# Mutating an antibody Fv against a bacterial DUF190 domain-containing protein

The target, a bacterial DUF190 domain-containing protein: MKEYTLYVGLNDKDTKNQKISTIEAYKMVENTLLNNDVEGATIYEGRGIYKHENGIKIRETTLIIKTIMFDEKAENKYIDNLKRVVSILKTTLNQESVAVQVKDINSNLW

The starting Fv, with heavy (HC) and light (LC) chains each numbered sequentially: VH: QVQLVQSGAEVKKPGASVKVSCKASGYTSTNYLMHWVRQAPGQGLEWMGYILPSQSFTKYNEKFKGKATMTSDTSASTAYMELSSLRSDDTAVYYCARADDYDSKAADYWGQGTTVTVSS VL: DIVMTQSPSTLSASVGDRVTITCKASQSVKNKLAWYQQKPGKAPKLLISDANKLVSGVPSRFSGSGSGTEFTLTISSLQPDDFATYFCQQNNSYPYTFGQGTKLEIK

Modelled complex:
Amino acid sequence: MKEYTLYVGLNDKDTKNQKISTIEAYKMVENTLLNNDVEGATIYEGRGIYKHENGIKIRETTLIIKTIMFDEKAENKYIDNLKRVVSILKTTLNQESVAVQVKDINSNLW
Amino acid sequence: QVQLVQSGAEVKKPGASVKVSCKASGYTSTNYLMHWVRQAPGQGLEWMGYILPSQSFTKYNEKFKGKATMTSDTSASTAYMELSSLRSDDTAVYYCARADDYDSKAADYWGQGTTVTVSS
Amino acid sequence: DIVMTQSPSTLSASVGDRVTITCKASQSVKNKLAWYQQKPGKAPKLLISDANKLVSGVPSRFSGSGSGTEFTLTISSLQPDDFATYFCQQNNSYPYTFGQGTKLEIK
């Protein structure tokens, strides 16, 4: 089984500021996941920080989306769904990129 | 076999409104961005914004905020653009155009255009 | 807004010529540039996406190149069907903007 983690910053890539409210961003993320056959996810709110190579420090609200792929036989379809989610969120939240982390895990439903 | 069919030409007086329709066929329209683009007589192309029906999401060119309202009816596979408070400089051909994917956002299929004429 | 400037504004050429149309962006648009062809009274037709990706069904005599701020559309051997107006468009930053167009005329 694999866990996917998406890191979606909320600062607009053109203005460098957050234009969408965090509440509206949660709704947008939830709708995008549900509309693209992601079976379940947990969404966390974090504070993203980075230092640009020119020395500028950036702070932004980041939504952290964790989702688990239980059925390895459907892996290609699941990856395609997540890529579509990332592409949609990059568009609707006007992001340059979305960081994606993949981990092998042992997960069960009790 | 992707096809976008727009509503017919409109003649309006200043101050009126117009609603242009764009009916999609040959693909699952809710999953694609729909651009609206205008072209004034003898002039170039101007991007007005897009709608993503599956997310009820619209992005407007700031120039057209308050002038244009983009909506969709997913059950009818139809996108709409309403122009309000028409002025003579709103006279143009208005196109709907589908984006080929979310990353490039290039418009791979276009409607035939709807001519809107605003005259006193 | 990112200004897209095309050159030349008008180009006269003969069938069989190699023609090049240039598009310059006022700031980097990376590879997010498309080329369109438009004939009088018709909707634009997409030729090239992402600077250099030829759209299925577009003749191979069309090619695109460039990145960042400078882009070119090349027609290797001009055909009668190619006389039209050509537009570039950036899709990197809102608002998306078109160049002013290049009219390609028969000589």

All structures and binding effects here are a computational model's best guesses, not measurements.

Variant 1. HC F57Y adds a hydroxyl to a CDR-H2 ring that rests against target Met28 and Thr92. If this mutation is made, binding is predicted to improve. Tyr57 keeps both contacts and adds a hydrogen bond to the target Thr92 backbone, which probably outweighs the loss of HC Gln55's contact with target Ile88. This variant becomes the current lead.

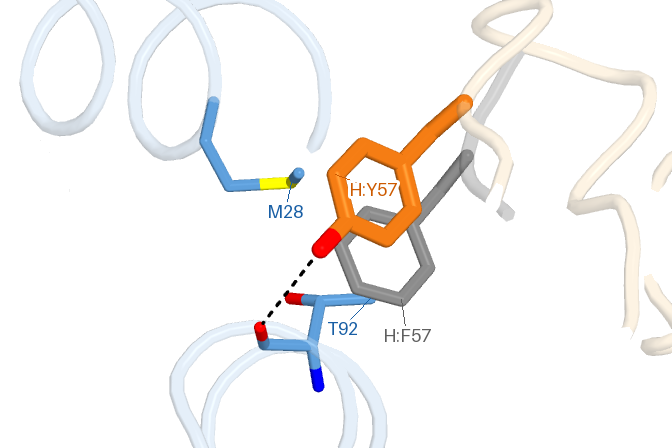
HC F57Y beside target Met28 and Thr92, with the old side chain gray, the new one orange and target residues blue. Each close-up shows one of several predicted models, with close polar atoms joined by dashes; the discussion ignores those that don't recur across predictions.

Variant 2. HC L52H changes a CDR-H2 leucine that only grazes target Ile88 and Thr92. Given this mutation, the variant is expected to fall far short of the current lead in binding. No reliable pose emerges, so contacts cannot explain the result, though the rigid imidazole may fit poorly here. Leu52 stays.

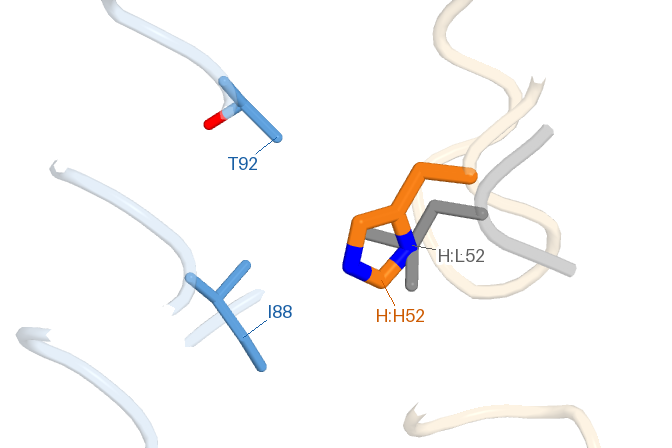
HC L52H beside target Ile88 and Thr92.

Variant 3. LC Y94T replaces a CDR-L3 tyrosine that hydrogen-bonds to the target Thr91 backbone and lies against target Asn94. For this variant, the modelled interface binds worse. Threonine makes no lasting contact, presumably because it is too short, although lost reach need not be the whole cause. Tyr94 is kept.

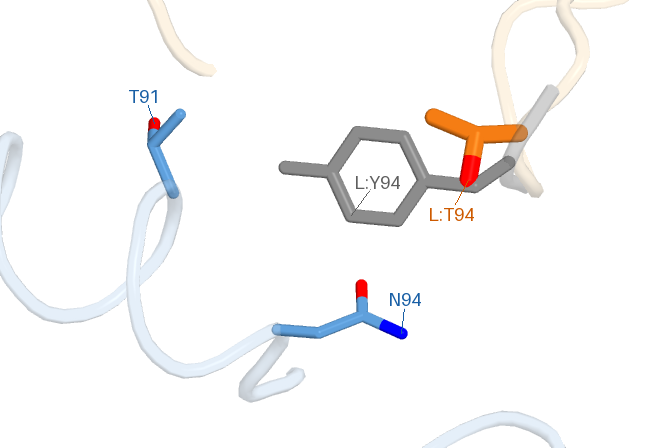
LC Y94T beside target Thr91 and Asn94.

Variant 4. HC K105R is paired with LC N92D. Lys105, in CDR-H3, leans on target Thr91, while Asn92, in CDR-L3, hydrogen-bonds to target Lys13 through backbone and side chain. For this binder, the pair is predicted to help binding. HC Arg105 keeps its packing and hydrogen-bonds to the backbones of target Lys90 and Gln95, as suits a guanidinium group with several donors. LC Asp92 forms a salt bridge with target Lys13. These gains apparently outweigh new like-charge neighbours, including target Lys13 near HC Arg105 and target Asp14 and Glu96 near LC Asp92. Both mutations enter the current lead, and neither can be credited alone.

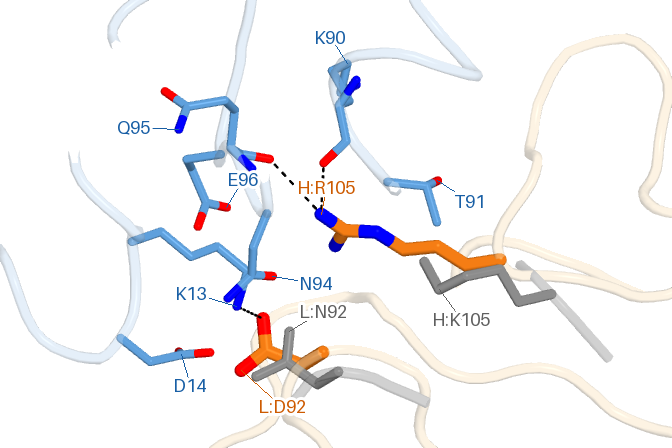
LC N92D and HC K105R among target Lys13, Asp14, Lys90, Thr91, Gln95 and Glu96.

Variant 5. HC M34L changes a CDR-H1 residue with no stable target contact, and LC Y94A removes the ring that meets target Thr91 and Asn94. In the prediction, the pair leaves complex formation about the same. Neither new residue engages the target, but LC Ser93 gains a hydrogen bond to target Lys13. The tyrosine thus looks dispensable in this setting, and threonine's earlier cost may reflect its branched shape or the different background. Neither mutation is kept.

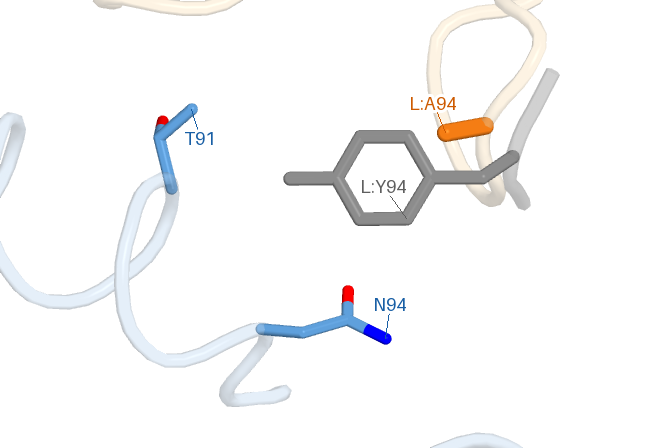
LC Y94A beside target Thr91 and Asn94.

Variant 6. Consider HC Y57N with LC K30E. Tyr57 covers target Met28 and Thr92, and Lys30, in CDR-L1, forms a salt bridge with target Glu96. Relative to the current lead, predicted affinity is lowered. HC Asn57 scarcely reaches the tyrosine's partners, and LC Glu30 sets a negative charge beside target Glu96. Lost packing, repulsion or both could be responsible, and the pair is dropped.

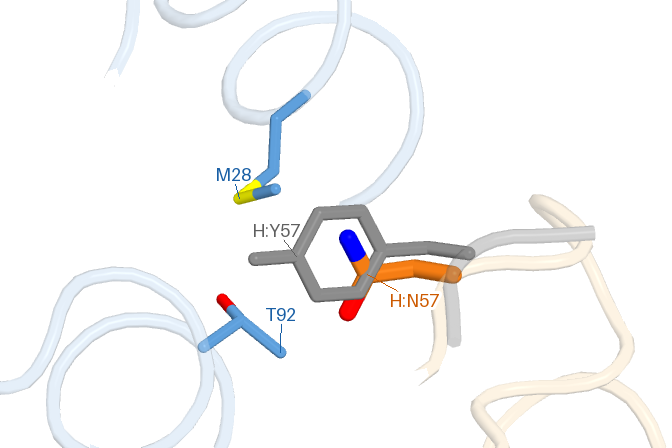
HC Y57N beside target Met28 and Thr92.

Variant 7. HC Q55H accompanies LC S93R. Gln55, in CDR-H2, touches target Met28 and Asn31 and hydrogen-bonds to target Thr32; Ser93, in CDR-L3, hydrogen-bonds to target Asp14. If both are made, predicted binding is essentially untouched. HC His55 bonds to target Glu24 and Asn31 and lies against target Lys27 and Met28, while LC Arg93 forms a salt bridge with target Asp14. The new polar contacts may only repay the bonds given up and the cost of shedding water. The current lead stands.

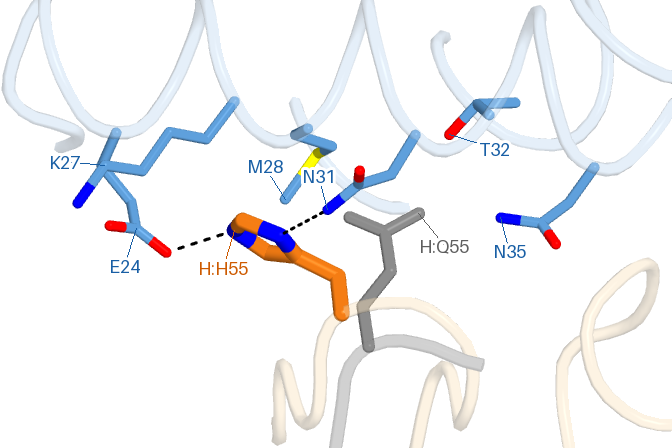
HC Q55H among target Glu24, Lys27, Met28, Asn31 and Thr32.

Variant 8. HC S54L comes with HC D103N. Ser54, in CDR-H2, touches and hydrogen-bonds to target Asn35, and Asp103, in CDR-H3, bonds through its backbone to target Ser87. Given these mutations, the variant is expected to roughly equal the current lead in binding. HC Leu54 keeps the packing without the hydrogen bond, and HC Asn103 preserves the backbone bond. HC Asn31 loses its contacts, perhaps offset by HC Leu52 settling against target Ile88. The pair is not adopted.

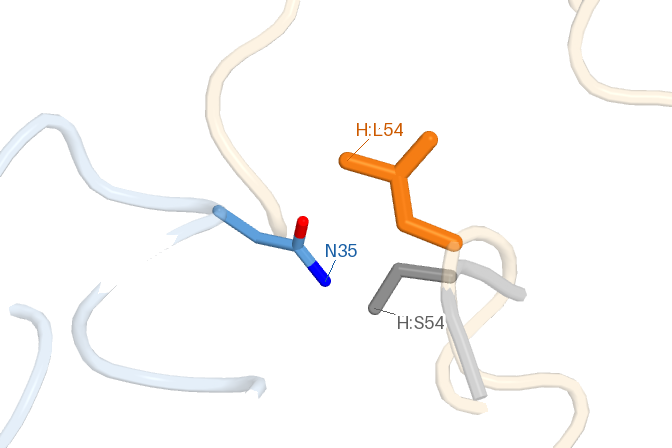
HC S54L beside target Asn35.

Variant 9. HC N31S is combined with HC L52D. Asn31, in CDR-H1, bonds to the target Asn35 backbone and touches target Asn36; HC Leu52 brushes target Met28, Thr32, Ile88 and Thr92. For this variant, the modelled interface binds much as before. HC Ser31 keeps the hydrogen bond, HC Asp52 only skims target Thr32, and HC Leu33, Tyr50 and Ser104 gain packing. Since aspartate is tolerated here, histidine's earlier problem is more plausibly shape than polarity. The current lead is unchanged.

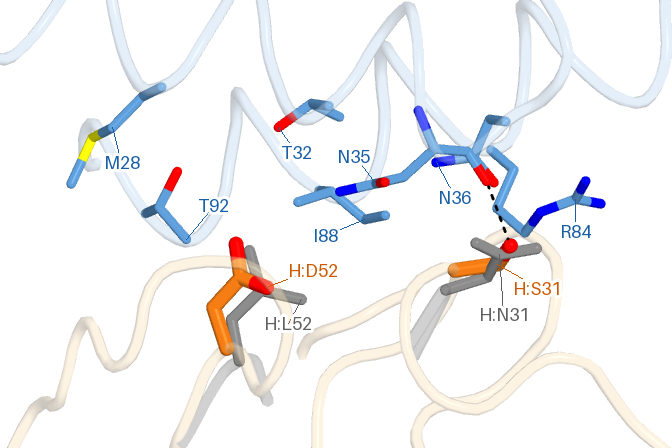
HC N31S and L52D among target Met28, Thr32, Asn35, Asn36, Ile88 and Thr92.

Variant 10. HC S104T is paired with LC K30S. Ser104, in CDR-H3, hydrogen-bonds to target Ser87 and touches target Thr91, while LC Lys30 pairs with target Glu96. For this binder, the combination is predicted to hinder binding. HC Thr104 adds hydrogen bonds and packing around target Ser87, Ile88 and Thr91, but HC Asp103 loses its backbone bond and LC Ser30 cannot make the salt bridge. That bridge also disappears in variant 6, making it a reasonable suspect, though neither variant isolates it. Both mutations are discarded.

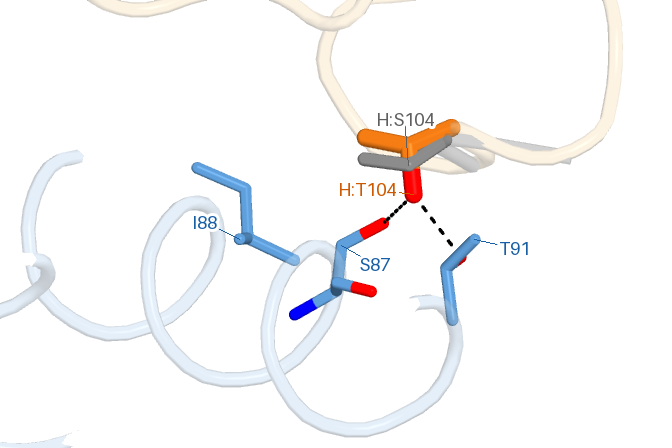
HC S104T beside target Ser87, Ile88 and Thr91.

Variant 11. HC N31D joins HC D103N, moving a negative charge from CDR-H3 to CDR-H1. Beforehand, HC Asn31 contacts target Asn35 and Asn36, and the HC Asp103 backbone bonds to target Ser87. The pair is predicted to favor complex formation. HC Asn103 keeps that bond, HC Asp31 sits loosely near target Asn35, Asn36, Arg84 and Ile88, and LC Lys32 no longer lies close to target Lys90. The contacts offer no clear explanation. D103N brought no net gain alongside S54L, so attraction between HC Asp31 and target Arg84 may contribute. Both mutations join the current lead.

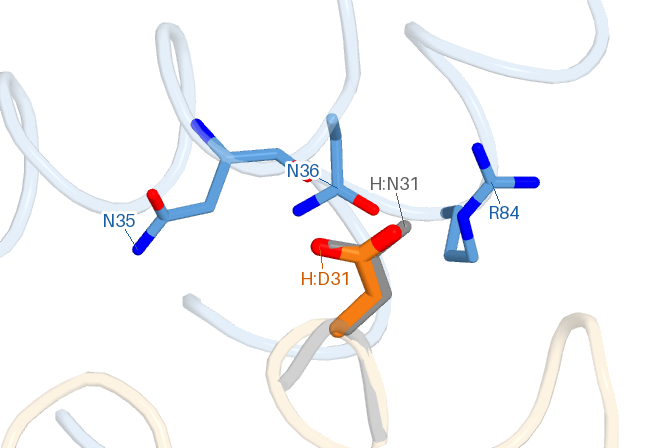
HC N31D beside target Asn35, Asn36 and Arg84.

Variant 12. Consider HC N103P, at the residue whose backbone bonds to target Ser87. Relative to the current lead, computed affinity is lowered. Pro103 loses the bond and merely brushes target Lys90. HC Tyr102 also loses its hydrogen bonds to target Asp80 and Ser87, and HC Tyr32 leaves target Arg84. Proline lacks an amide hydrogen and restricts the backbone, so it probably disturbs a loop arrangement that aspartate and asparagine both allow. HC Asn103 stays.

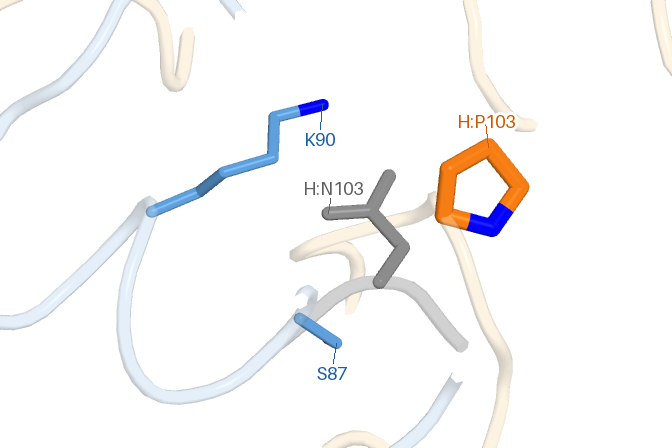
HC N103P beside target Ser87 and Lys90.

Variant 13. HC Y102L and HC R105K both alter CDR-H3. Tyr102 lies against target Asp80 and Lys83 and bonds to target Asp80 and Ser87; HC Arg105 bonds to the target backbone at Lys90 and Gln95. If both are made, binding is expected to be severely compromised. The pose shifts, with HC Leu102 against target Ser87 and Ile88, and HC Lys105 engaging only target Thr91. Losing both sets of hydrogen bonds probably costs more than a new salt bridge between HC Asp31 and target Arg84 returns. Neither mutation is kept.

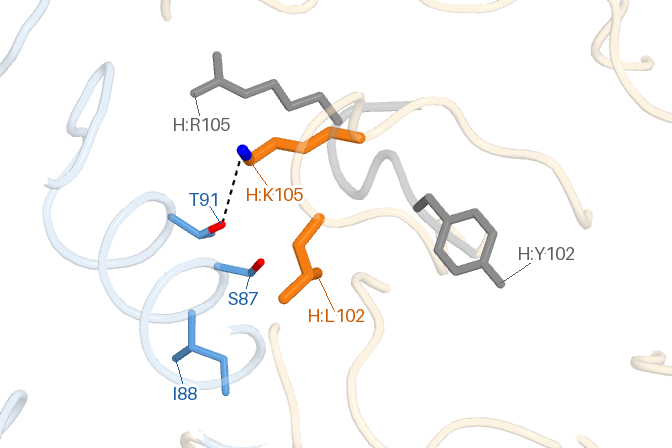
HC Y102L and R105K near target Ser87, Ile88 and Thr91, with the old binder laid onto the new pose.

Variant 14. HC L33I comes with LC S93T. Leu33, in CDR-H1, rests on target Thr91, and LC Ser93 now only grazes target Lys13 and Asp14. Given these mutations, the variant is expected to bind far more weakly than the current lead. The complex cannot be placed with confidence, so the cause is uncertain. Both mutations add a branch next to the backbone, which may crowd the loops despite looking conservative. The pair is dropped.

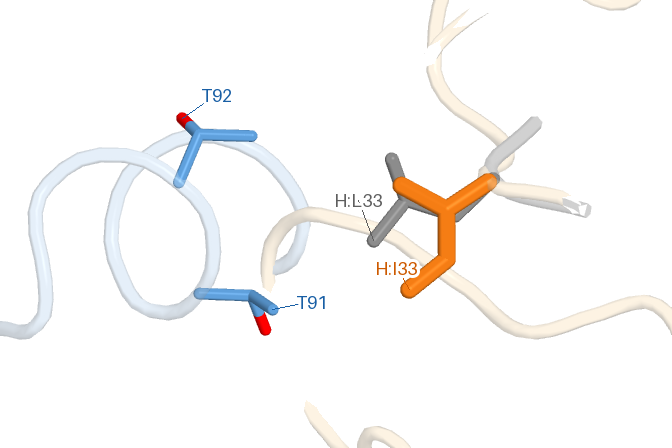
HC L33I near target Thr91 and Thr92, with the variant laid onto the earlier design's pose.

Variant 15. HC D31S is paired with HC R105H. Asp31 lies loosely near target Asn35 and Arg84, while HC Arg105 holds the target backbone at Lys90 and Gln95. For this variant, the modelled interface binds far worse. HC Ser31 gains a bond to the target Asn35 backbone, but HC His105 retains only packing against target Thr91. Serine was tolerated in variant 9, so losing arginine is the likelier cause, although removing the aspartate's charge may add to it. The current lead stands.

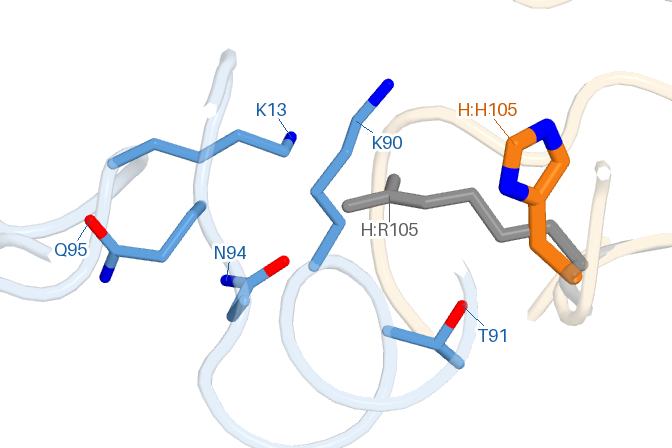
HC R105H among target Lys13, Lys90, Thr91, Asn94 and Gln95.

The best design overall is variant 11, carrying HC N31D, F57Y, D103N and K105R with LC N92D. It is predicted to bind far better than the starting Fv, through a confidently modelled interface.

Its sequence: VH: QVQLVQSGAEVKKPGASVKVSCKASGYTSTDYLMHWVRQAPGQGLEWMGYILPSQSYTKYNEKFKGKATMTSDTSASTAYMELSSLRSDDTAVYYCARADDYNSRAADYWGQGTTVTVSS VL: DIVMTQSPSTLSASVGDRVTITCKASQSVKNKLAWYQQKPGKAPKLLISDANKLVSGVPSRFSGSGSGTEFTLTISSLQPDDFATYFCQQNDSYPYTFGQGTKLEIK

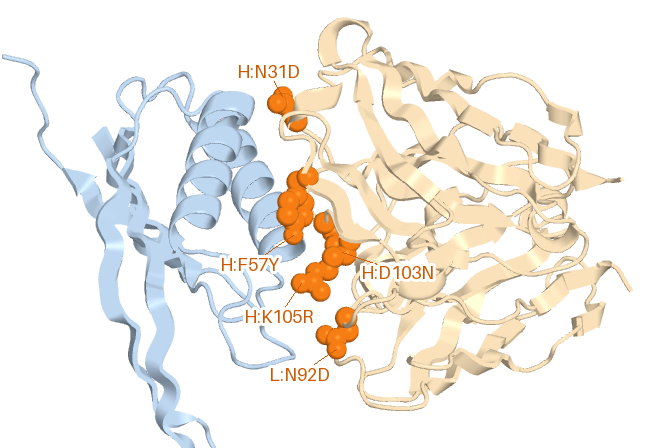
The final complex, with the target pale blue, the binder pale orange and side chains that differ from the start as orange spheres.

The predictions favor a binder that packs along the target's helical stretch from Asp80 to Thr92 and hydrogen-bonds to exposed backbone near its end. Tyrosine at HC 57 has the cleanest support, offering a ring for target Met28 and Thr92 and a hydroxyl for the backbone. Paired mutations point to tyrosine at HC 102, reaching target Asp80 and Lys83, and arginine at HC 105, reaching target Lys90 and Gln95. HC 103 appears to need a backbone free to bond with target Ser87, while HC Leu33, Tyr50 and Ser104 surround target Thr91.

Around this core, the predictions favor complementary charges, again on evidence from pairs: LC Asp92 for target Lys13, LC Lys30 for target Glu96, and possibly HC Asp31 near target Arg84. HC 54 and 55 appear more permissive. The changes to avoid are histidine at HC 52, proline at HC 103, threonine at LC 94, HC L33I together with LC S93T, and probably any shortening of the side chains at HC 57, 102 and 105 or loss of the positive charge at LC 30.